# Side chains at the interface of a minibinder and a bacterial deaminase domain

The target was a bacterial protein containing a CMP/dCMP-type deaminase domain. Its binding site comprised an accessible β-strand, neighbouring helices and several lysine-bearing loops. The binder was a 64-residue miniprotein.

Target sequence: MNKQTKENLIRRAMDEAEKGIKKSNSPFGAILTDKKGSIVEVAHNTSKTDCDPTAHAEINLLRKAGKKYKTRVLEEYCLFSNAESCSMCMSAAIKAGITFFYFGAPSEKSMDPYVTVFDLAKKSKRKLHIETGILKKECMEQIKRGRNKLLK

Starting binder sequence: SISFVFDFSGDILDIKLEDDDEEDDSPEAQAERRAFFFEKAREAGFDGSDEALEAEYRRAFPNQ

In silico complex, binder last:
Amino acid sequence: MNKQTKENLIRRAMDEAEKGIKKSNSPFGAILTDKKGSIVEVAHNTSKTDCDPTAHAEINLLRKAGKKYKTRVLEEYCLFSNAESCSMCMSAAIKAGITFFYFGAPSEKSMDPYVTVFDLAKKSKRKLHIETGILKKECMEQIKRGRNKLLK
Amino acid sequence: SISFVFDFSGDILDIKLEDDDEEDDSPEAQAERRAFFFEKAREAGFDGSDEALEAEYRRAFPNQ
């Protein structure tokens, strides 16, 4: 998958994050693609609007894709998000069989629990591909803006 | 951006600094890019020396 396609897909994850931001949800979006980069599903955080602490962008994405394709196994797909996933979401994606991950903003050290996608990759029994820092500054600025809106 | 490949045992098979087509070659941008690479490599479990990590970084930017 070439650089321009990866950047475009991170921008699509940012577009999803904006939809959640407008509804005062946490500033995270996620995109699921095939290996060629064709989008098969999109989602954003709905934890506030759904009153569901597990309704992260990646969790919503995996649930939507599983229902759409009537399968619990998503091995042939790639996951894109504007931020490195928390441990809940990364574990869920690995359990679904995803092995290609593309992220914008790095995890912040204030994350709780502080368990990164790399901590989980070291514990996974799958060959994992993780790329991080795609449009890093733009993703970090979006997340900062979205968090500031939540504090108001 | 930085890409990593982990094997079936969770060991790093490959680290690659994916070259950004950023036009900013300032010393500040280069230092920031290098710092991010070093930080993420250590987070991912690269346990070689700083000299070994520098060599990996220089392979991605041979003209620096």
């Amino acid at each position: 998958m070439n650089k321009q396609t990866k950047e475009n897909l991170i921008r699509r994850a940012m577009d999803e994050a904006e939809k959640g931001i407008k509804k005062s949800n946490s500033p995270f979006g996620a995109i699921l693609t095939d290996k060629k980069g064709s989008i098969v599903e999109v989602a954003h955080n709905t934890s506030k609007t759904d009153c569901d602490p597990t309704a992260h962008a990646e969790i919503n994405l995996l649930r939507k894709a599983g229902k759409k394709y009537k399968t619990r196994v998503l091995e042939e797909y790639c996951l894109f998000s504007n931020a490195e996933s928390c441990s809940m979401c990364m574990s869920a994606a690995i359990k679904a069989g995803i092995t290609f991950f593309y992220f914008g903003a790095p995890s912040e050290k204030s994350m709780d629990p502080y368990v990164t996608v790399f901590d989980l990759a070291k514990k996974s029994k799958r060959k994992l591909h993780i790329e991080t820092g795609i449009l890093k500054k733009e993703c970090m600025e979006q997340i900062k803006r979205g968090r500031n809106k939540l504090l108001k | 951006s930085i890409s990593f490949v982990f094997d079936f045992s969770g060991d790093i098979l490959d680290i690659k600094l994916e070259d950004d087509d950023e036009e900013d070659d300032s010393p500040e941008a280069q230092a920031e890019r290098r710092a991010f690479f070093f930080e993420k490599a250590r987070e991912a479990g690269f346990d070689g020396s700083d000299e070994a990590l520098e060599a990996e970084y220089r392979r991605a930017f041979p003209n620096q």

All structures and outcomes here were computed, and none was confirmed by experiment.

In the starting model, the binder's first strand paired with the target's, through backbone hydrogen bonds from Ile2, Phe4 and Phe6 to target Thr132, Ile130 and Leu128, respectively. The binder's first helix lay across the surface around target Phe118 and Pro106. Each variant made one replacement in the working design, the best sequence found up to that point, and was compared with it.

## The binder's helix and the margins of the site

Ala44Leu underperformed the working design in silico by a wide margin. Ala44, in the binder's helix, had rested against target Phe118, whereas the leucine variant could not be docked with confidence. Leucine suits an aromatic neighbour chemically, so its greater bulk was the likely problem.

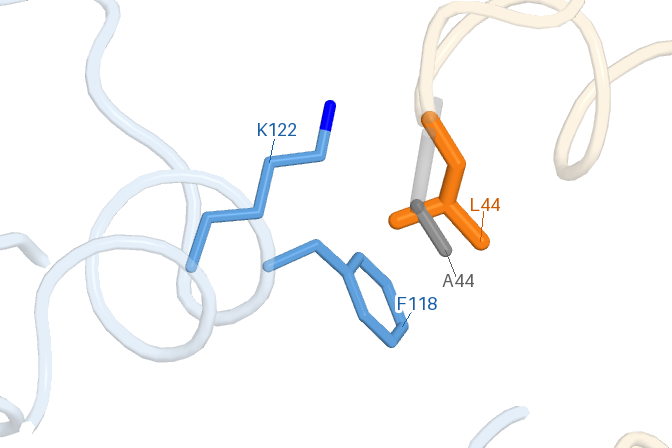
Ala44Leu beside target Phe118 and Lys122, with the old side chain in gray, the new one in orange and target residues in blue. Dashes in these pictures mark polar contacts in a single prediction; the text counts only contacts that most of the models share.

Glu18Asp made no appreciable difference in silico. Glu18, in a binder loop, lay against target Glu131, placing like charges together. The shorter aspartate gave up the packing but kept its charge nearby, so any repulsion presumably remained. The helix also lost a salt bridge to target Lys137 and a contact with target Pro106. Glutamate was retained.

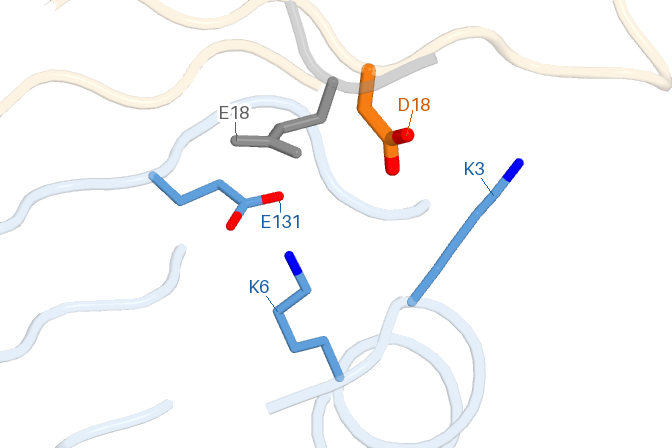
Glu18Asp with target Lys3, Lys6 and Glu131.

With Glu43Ala, the design underperformed in silico. This helical glutamate had hydrogen-bonded to target Thr116 and packed against it and Phe118, although it sat near the target's negative Glu84. Alanine only grazed target Phe118 and Lys122. Relief from the like charge apparently did not repay the loss of the longer side chain.

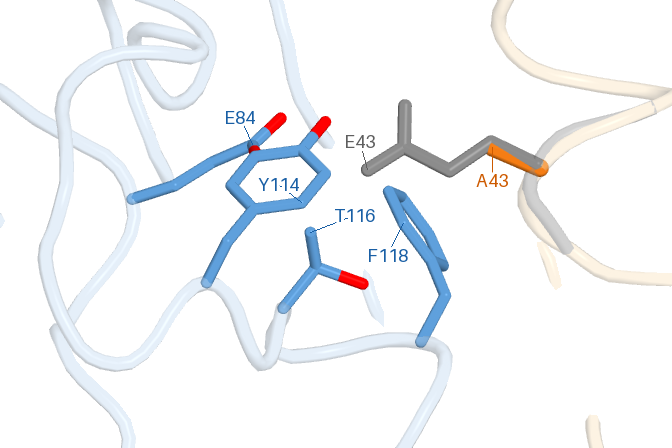
Glu43Ala with target Glu84, Tyr114, Thr116 and Phe118.

Lys40Ala performed on a par with the working design and was not adopted. In the helix, Lys40 had formed a salt bridge with target Glu84 and lain against target Pro106, Phe118 and Thr132. Alanine made no lasting contact. However, binder Glu43 left target Thr116 and Phe118 for a salt bridge with target Lys109 and a hydrogen bond with Tyr114, while binder Phe6 reached target Lys122. This rearrangement may have offset the loss.

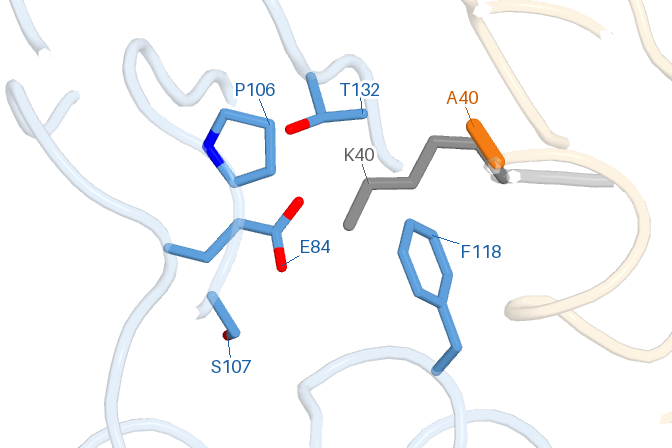
Lys40Ala with target Glu84, Pro106, Ser107, Phe118 and Thr132.

Leu13Asp likewise left performance in silico about level. Leu13, on the binder's second strand, had scarcely reached target Lys127, and aspartate formed a salt bridge with it, while binder Lys40 slipped off target Pro106. Peripheral ion pairs often contribute little because water already solvates both charges well, which may have applied here. Leucine stayed.

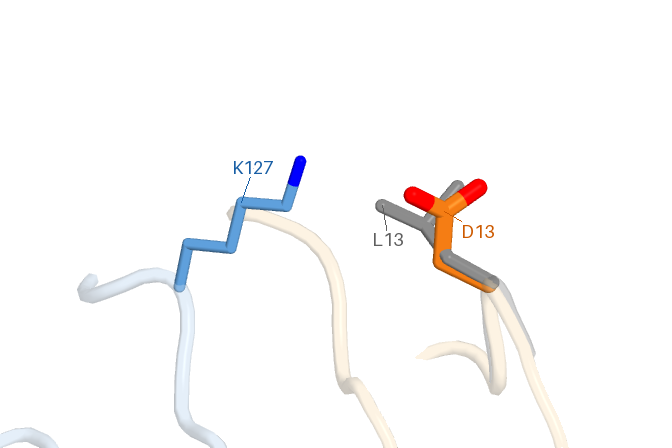
Leu13Asp with target Lys127.

Phe36Leu underperformed severely in silico. From the helix, Phe36 had covered target Pro106, Gly133 and Lys136, and with leucine the prediction yielded no reliable binding arrangement. A flat ring can lie closely against proline, glycine and the hydrocarbon stem of lysine. The smaller, branched leucine probably could not cover that surface, despite being hydrophobic.

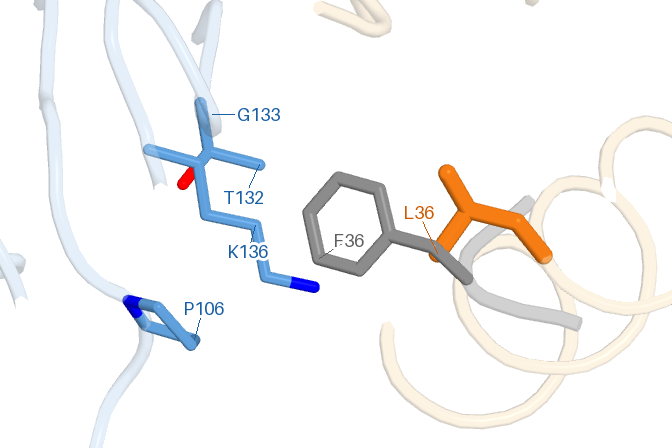
Phe36Leu with target Pro106, Thr132, Gly133 and Lys136.

## The binder's loops

Phe8Glu outperformed the working design in silico and was carried forward. Phe8, in the loop after the first strand, had packed against target Arg126 and Lys127. Glutamate touched both and also reached target Lys125. No salt bridge appeared, but a long, negative side chain plausibly suited this positive stretch better than a neutral ring.

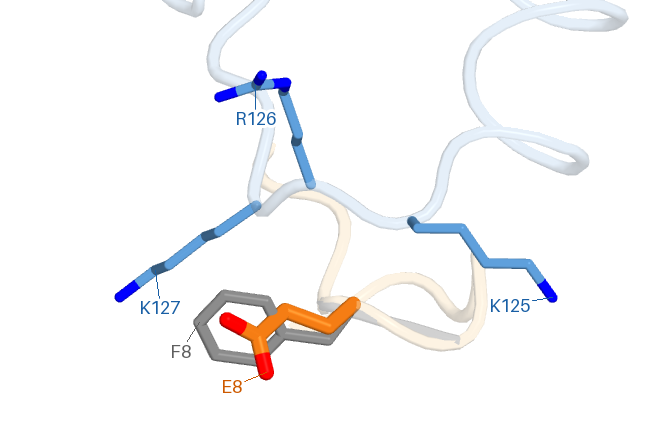
Phe8Glu with target Lys125, Arg126 and Lys127.

Glu18Gln, made on that background, also outperformed in silico and joined Glu8 in the working design. Where glutamate had pressed against target Glu131, the neutral glutamine merely brushed it. Binder Glu32 also gained a salt bridge with target Lys136. Since shortening the acid to aspartate had made little difference, removal of the charge was the likelier source of the benefit.

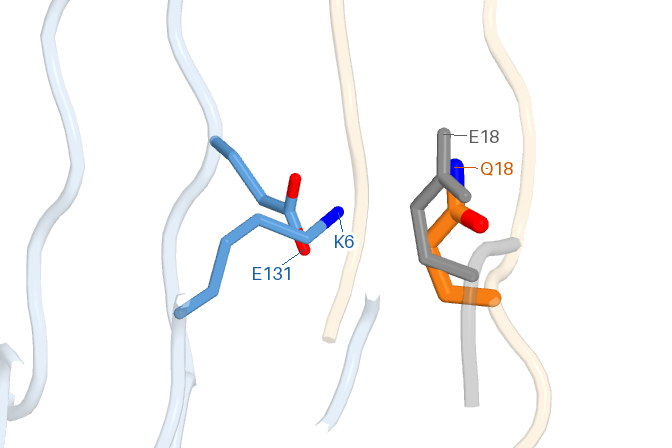
Glu18Gln with target Lys6 and Glu131.

## The paired strands

Ser3Tyr underperformed the new working design in silico. Serine, on the binder's first strand, had packed against target Glu131. Tyrosine kept that contact and added packing and a hydrogen bond with target His129, while binder Gln18 settled against target Glu131. The contacts did not explain the decline, and a richer interface on inspection was no guarantee of a better prediction.

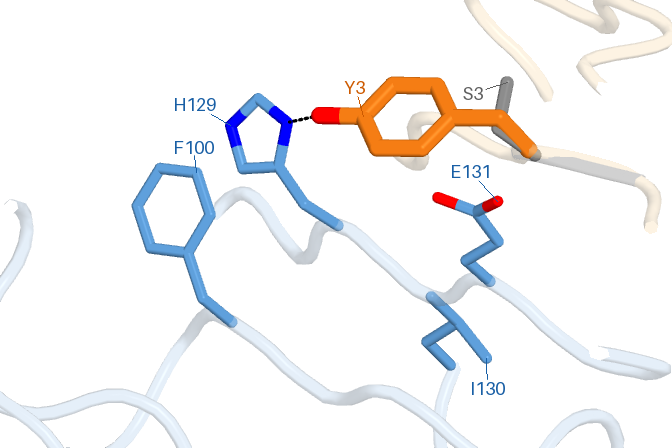
Ser3Tyr with target Phe100, His129, Ile130 and Glu131.

For Phe6Ile, the result in silico was again underperformance. Phe6 had extended from the strand to target Phe118, Ala121 and Ile130. Isoleucine preserved the backbone bond to target Leu128 but packed only on Ala121. Binder Lys40 also lost target Phe118, although Phe36 gained target Thr132. Isoleucine favors β-strands, but it seemed too short to fill the space between the target's strand and helix.

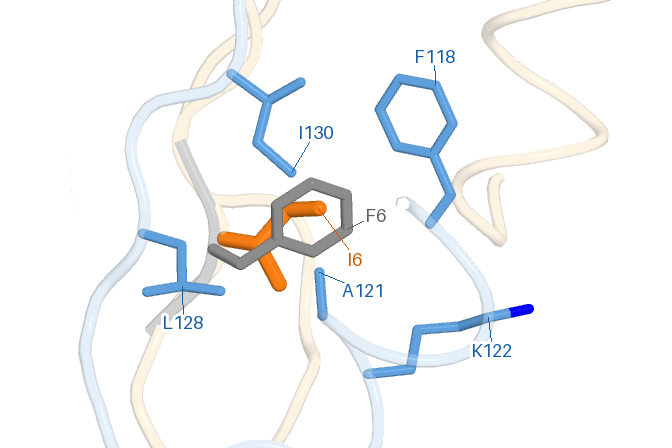
Phe6Ile with target Phe118, Ala121, Lys122, Leu128 and Ile130.

Val5Thr underperformed in silico as well. Valine had lain against target Lys127 and His129. The similarly shaped threonine kept the lysine contact but exchanged packing on the histidine for a hydrogen bond. Binder Leu13 moved onto target Lys127, and Phe6 lost target Ile130. The hydroxyl was probably a poor trade for a methyl group and the nonpolar packing around it.

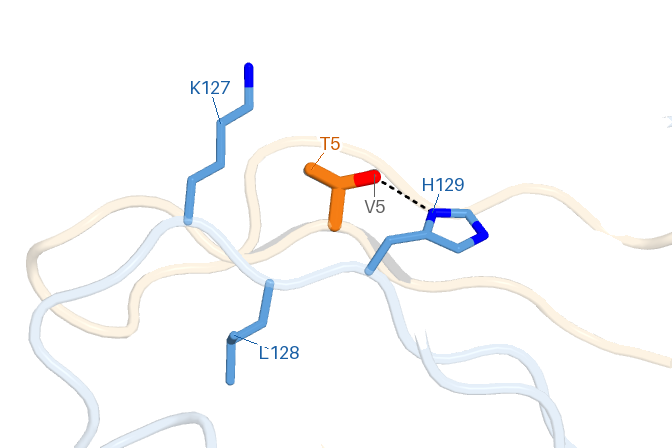
Val5Thr with target Lys127, Leu128 and His129.

## Around target Phe118 and the adjoining strand and loop

The Glu43Gln variant underperformed in silico. In the working design, Glu43 now packed on target Phe118 and bonded through its backbone to target Lys122, still near target Glu84. Glutamine removed the like-charge pairing and kept the packing, but lost the backbone bond. Together with the alanine result, this suggested that the acid was useful, perhaps because of the target's nearby lysines. The replacement that helped at position 18 thus did not transfer.

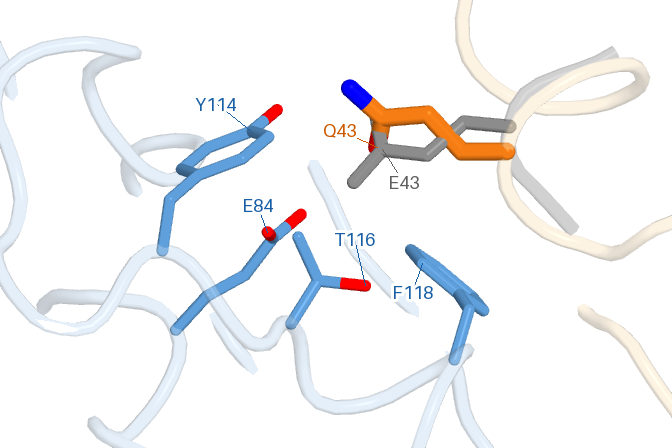
Glu43Gln with target Glu84, Tyr114, Thr116 and Phe118.

Phe4His underperformed sharply in silico. Like phenylalanine, histidine packed on target Phe118 and maintained strand pairing with target Ile130. It even added a side-chain hydrogen bond to the Ile130 backbone, although binder Glu32 lost its salt bridge with target Lys136. The likely cost lay in placing a smaller, polar ring in a hydrophobic environment.

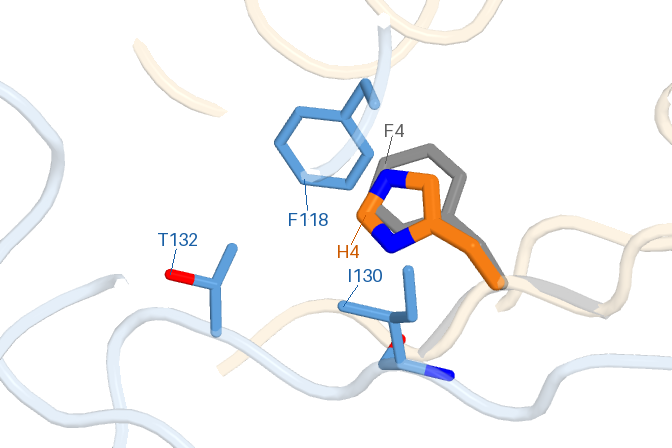
Phe4His with target Phe118, Ile130 and Thr132.

Gly10Tyr also brought a large underperformance in silico. Gly10, in a binder loop, had made only glancing contact with target Ala121, Lys122 and Ser124. With tyrosine, no dependable complex was predicted. There may have been no room for a ring, or the loop may have needed a backbone conformation that only glycine adopts easily.

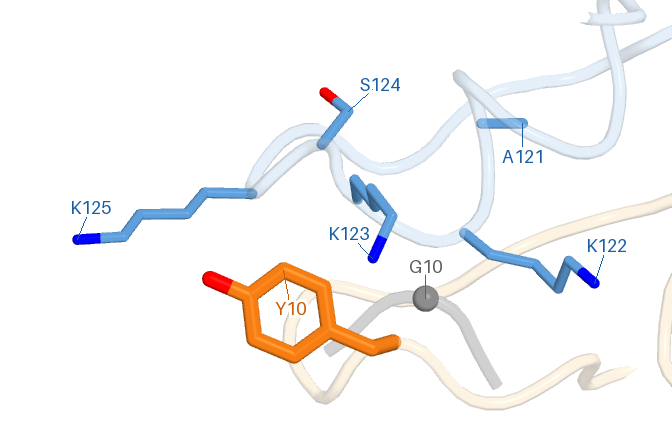
Gly10Tyr with target Ala121, Lys122, Lys123, Ser124 and Lys125.

Ser3Ala underperformed the working design in silico. Alanine packed against target Glu131 as serine had, and binder Glu39 gained a salt bridge with target Lys109, so the contacts offered no clear cause. Because tyrosine had also fallen short, the position may have preferred a side chain both small and polar.

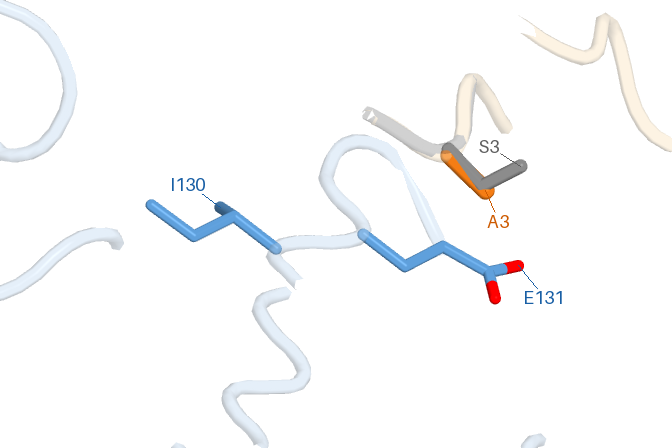
Ser3Ala with target Ile130 and Glu131.

Replacing the loop glutamate, in Glu8Ser, led to underperformance in silico. Glu8 had packed on target Lys125 and Arg126, whereas serine only skimmed the target from Ser124 to Lys127. Glutamate had now surpassed both a large nonpolar residue and a small polar one, which suggested that its combination of reach and negative charge mattered.

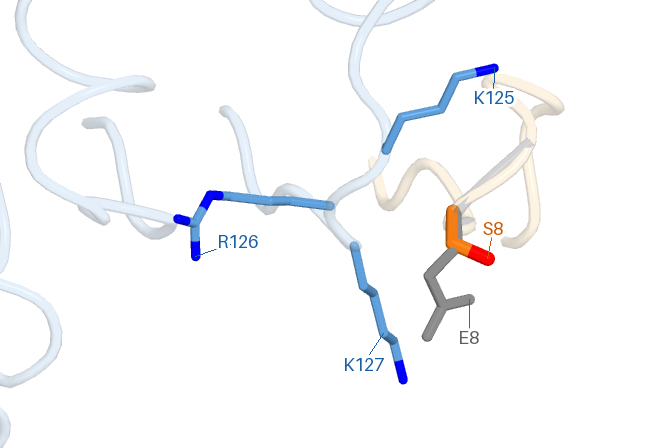
Glu8Ser with target Lys125, Arg126 and Lys127.

Ala44Glu underperformed in silico, though less severely than leucine had at this position. Glutamate kept alanine's contact with target Phe118 and added a salt bridge and a backbone hydrogen bond to target Lys122, which binder Phe6 also reached. Farther along the helix, however, Glu32 lost its bridge to target Lys136 and Phe36 lost target Gly133. Both larger residues may have disturbed the seating of the helix, with glutamate partly compensated by the lysine.

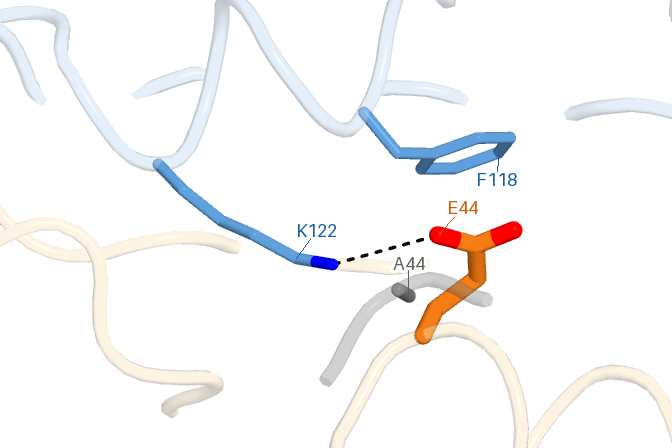
Ala44Glu with target Phe118 and Lys122.

## The interface as a whole

The best design carried Phe8Glu and Glu18Gln, and it outperformed the starting binder in silico by a wide margin. Its confidently predicted interface retained the strand pairing and included contacts from binder Asp19 and Asp21 to target Lys3.

Final binder sequence: SISFVFDESGDILDIKLQDDDEEDDSPEAQAERRAFFFEKAREAGFDGSDEALEAEYRRAFPNQ

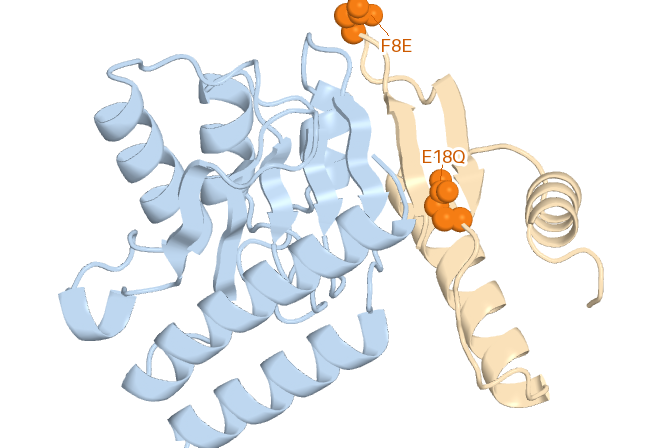
The final complex, with the target in pale blue, the binder in pale orange and the side chains of Phe8Glu and Glu18Gln as orange spheres.

The predictions favored a binder that paired with the target strand from Leu128 to Thr132 and covered the adjoining surface with nonpolar rings. Binder Phe4 and Phe6 served target Phe118 and its surroundings, while binder Phe36 covered target Pro106, Gly133 and Lys136. Along the binder's strand, nonpolar valine was preferred at position 5 and small, polar serine at position 3. Positions 10 and 44 did best with glycine and alanine.

At the margins, the predictions favored glutamate at binder position 8, facing target Lys125 and Arg126, glutamate at position 43, and neutral glutamine at position 18, beside target Glu131. Salt bridges from binder positions 13 and 40 made little net difference. The changes to avoid, by these calculations, were shrinking the phenylalanines at 4, 6 and 36 or making position 4 polar, enlarging positions 10 and 44, and giving up nonpolar packing for an extra hydrogen bond.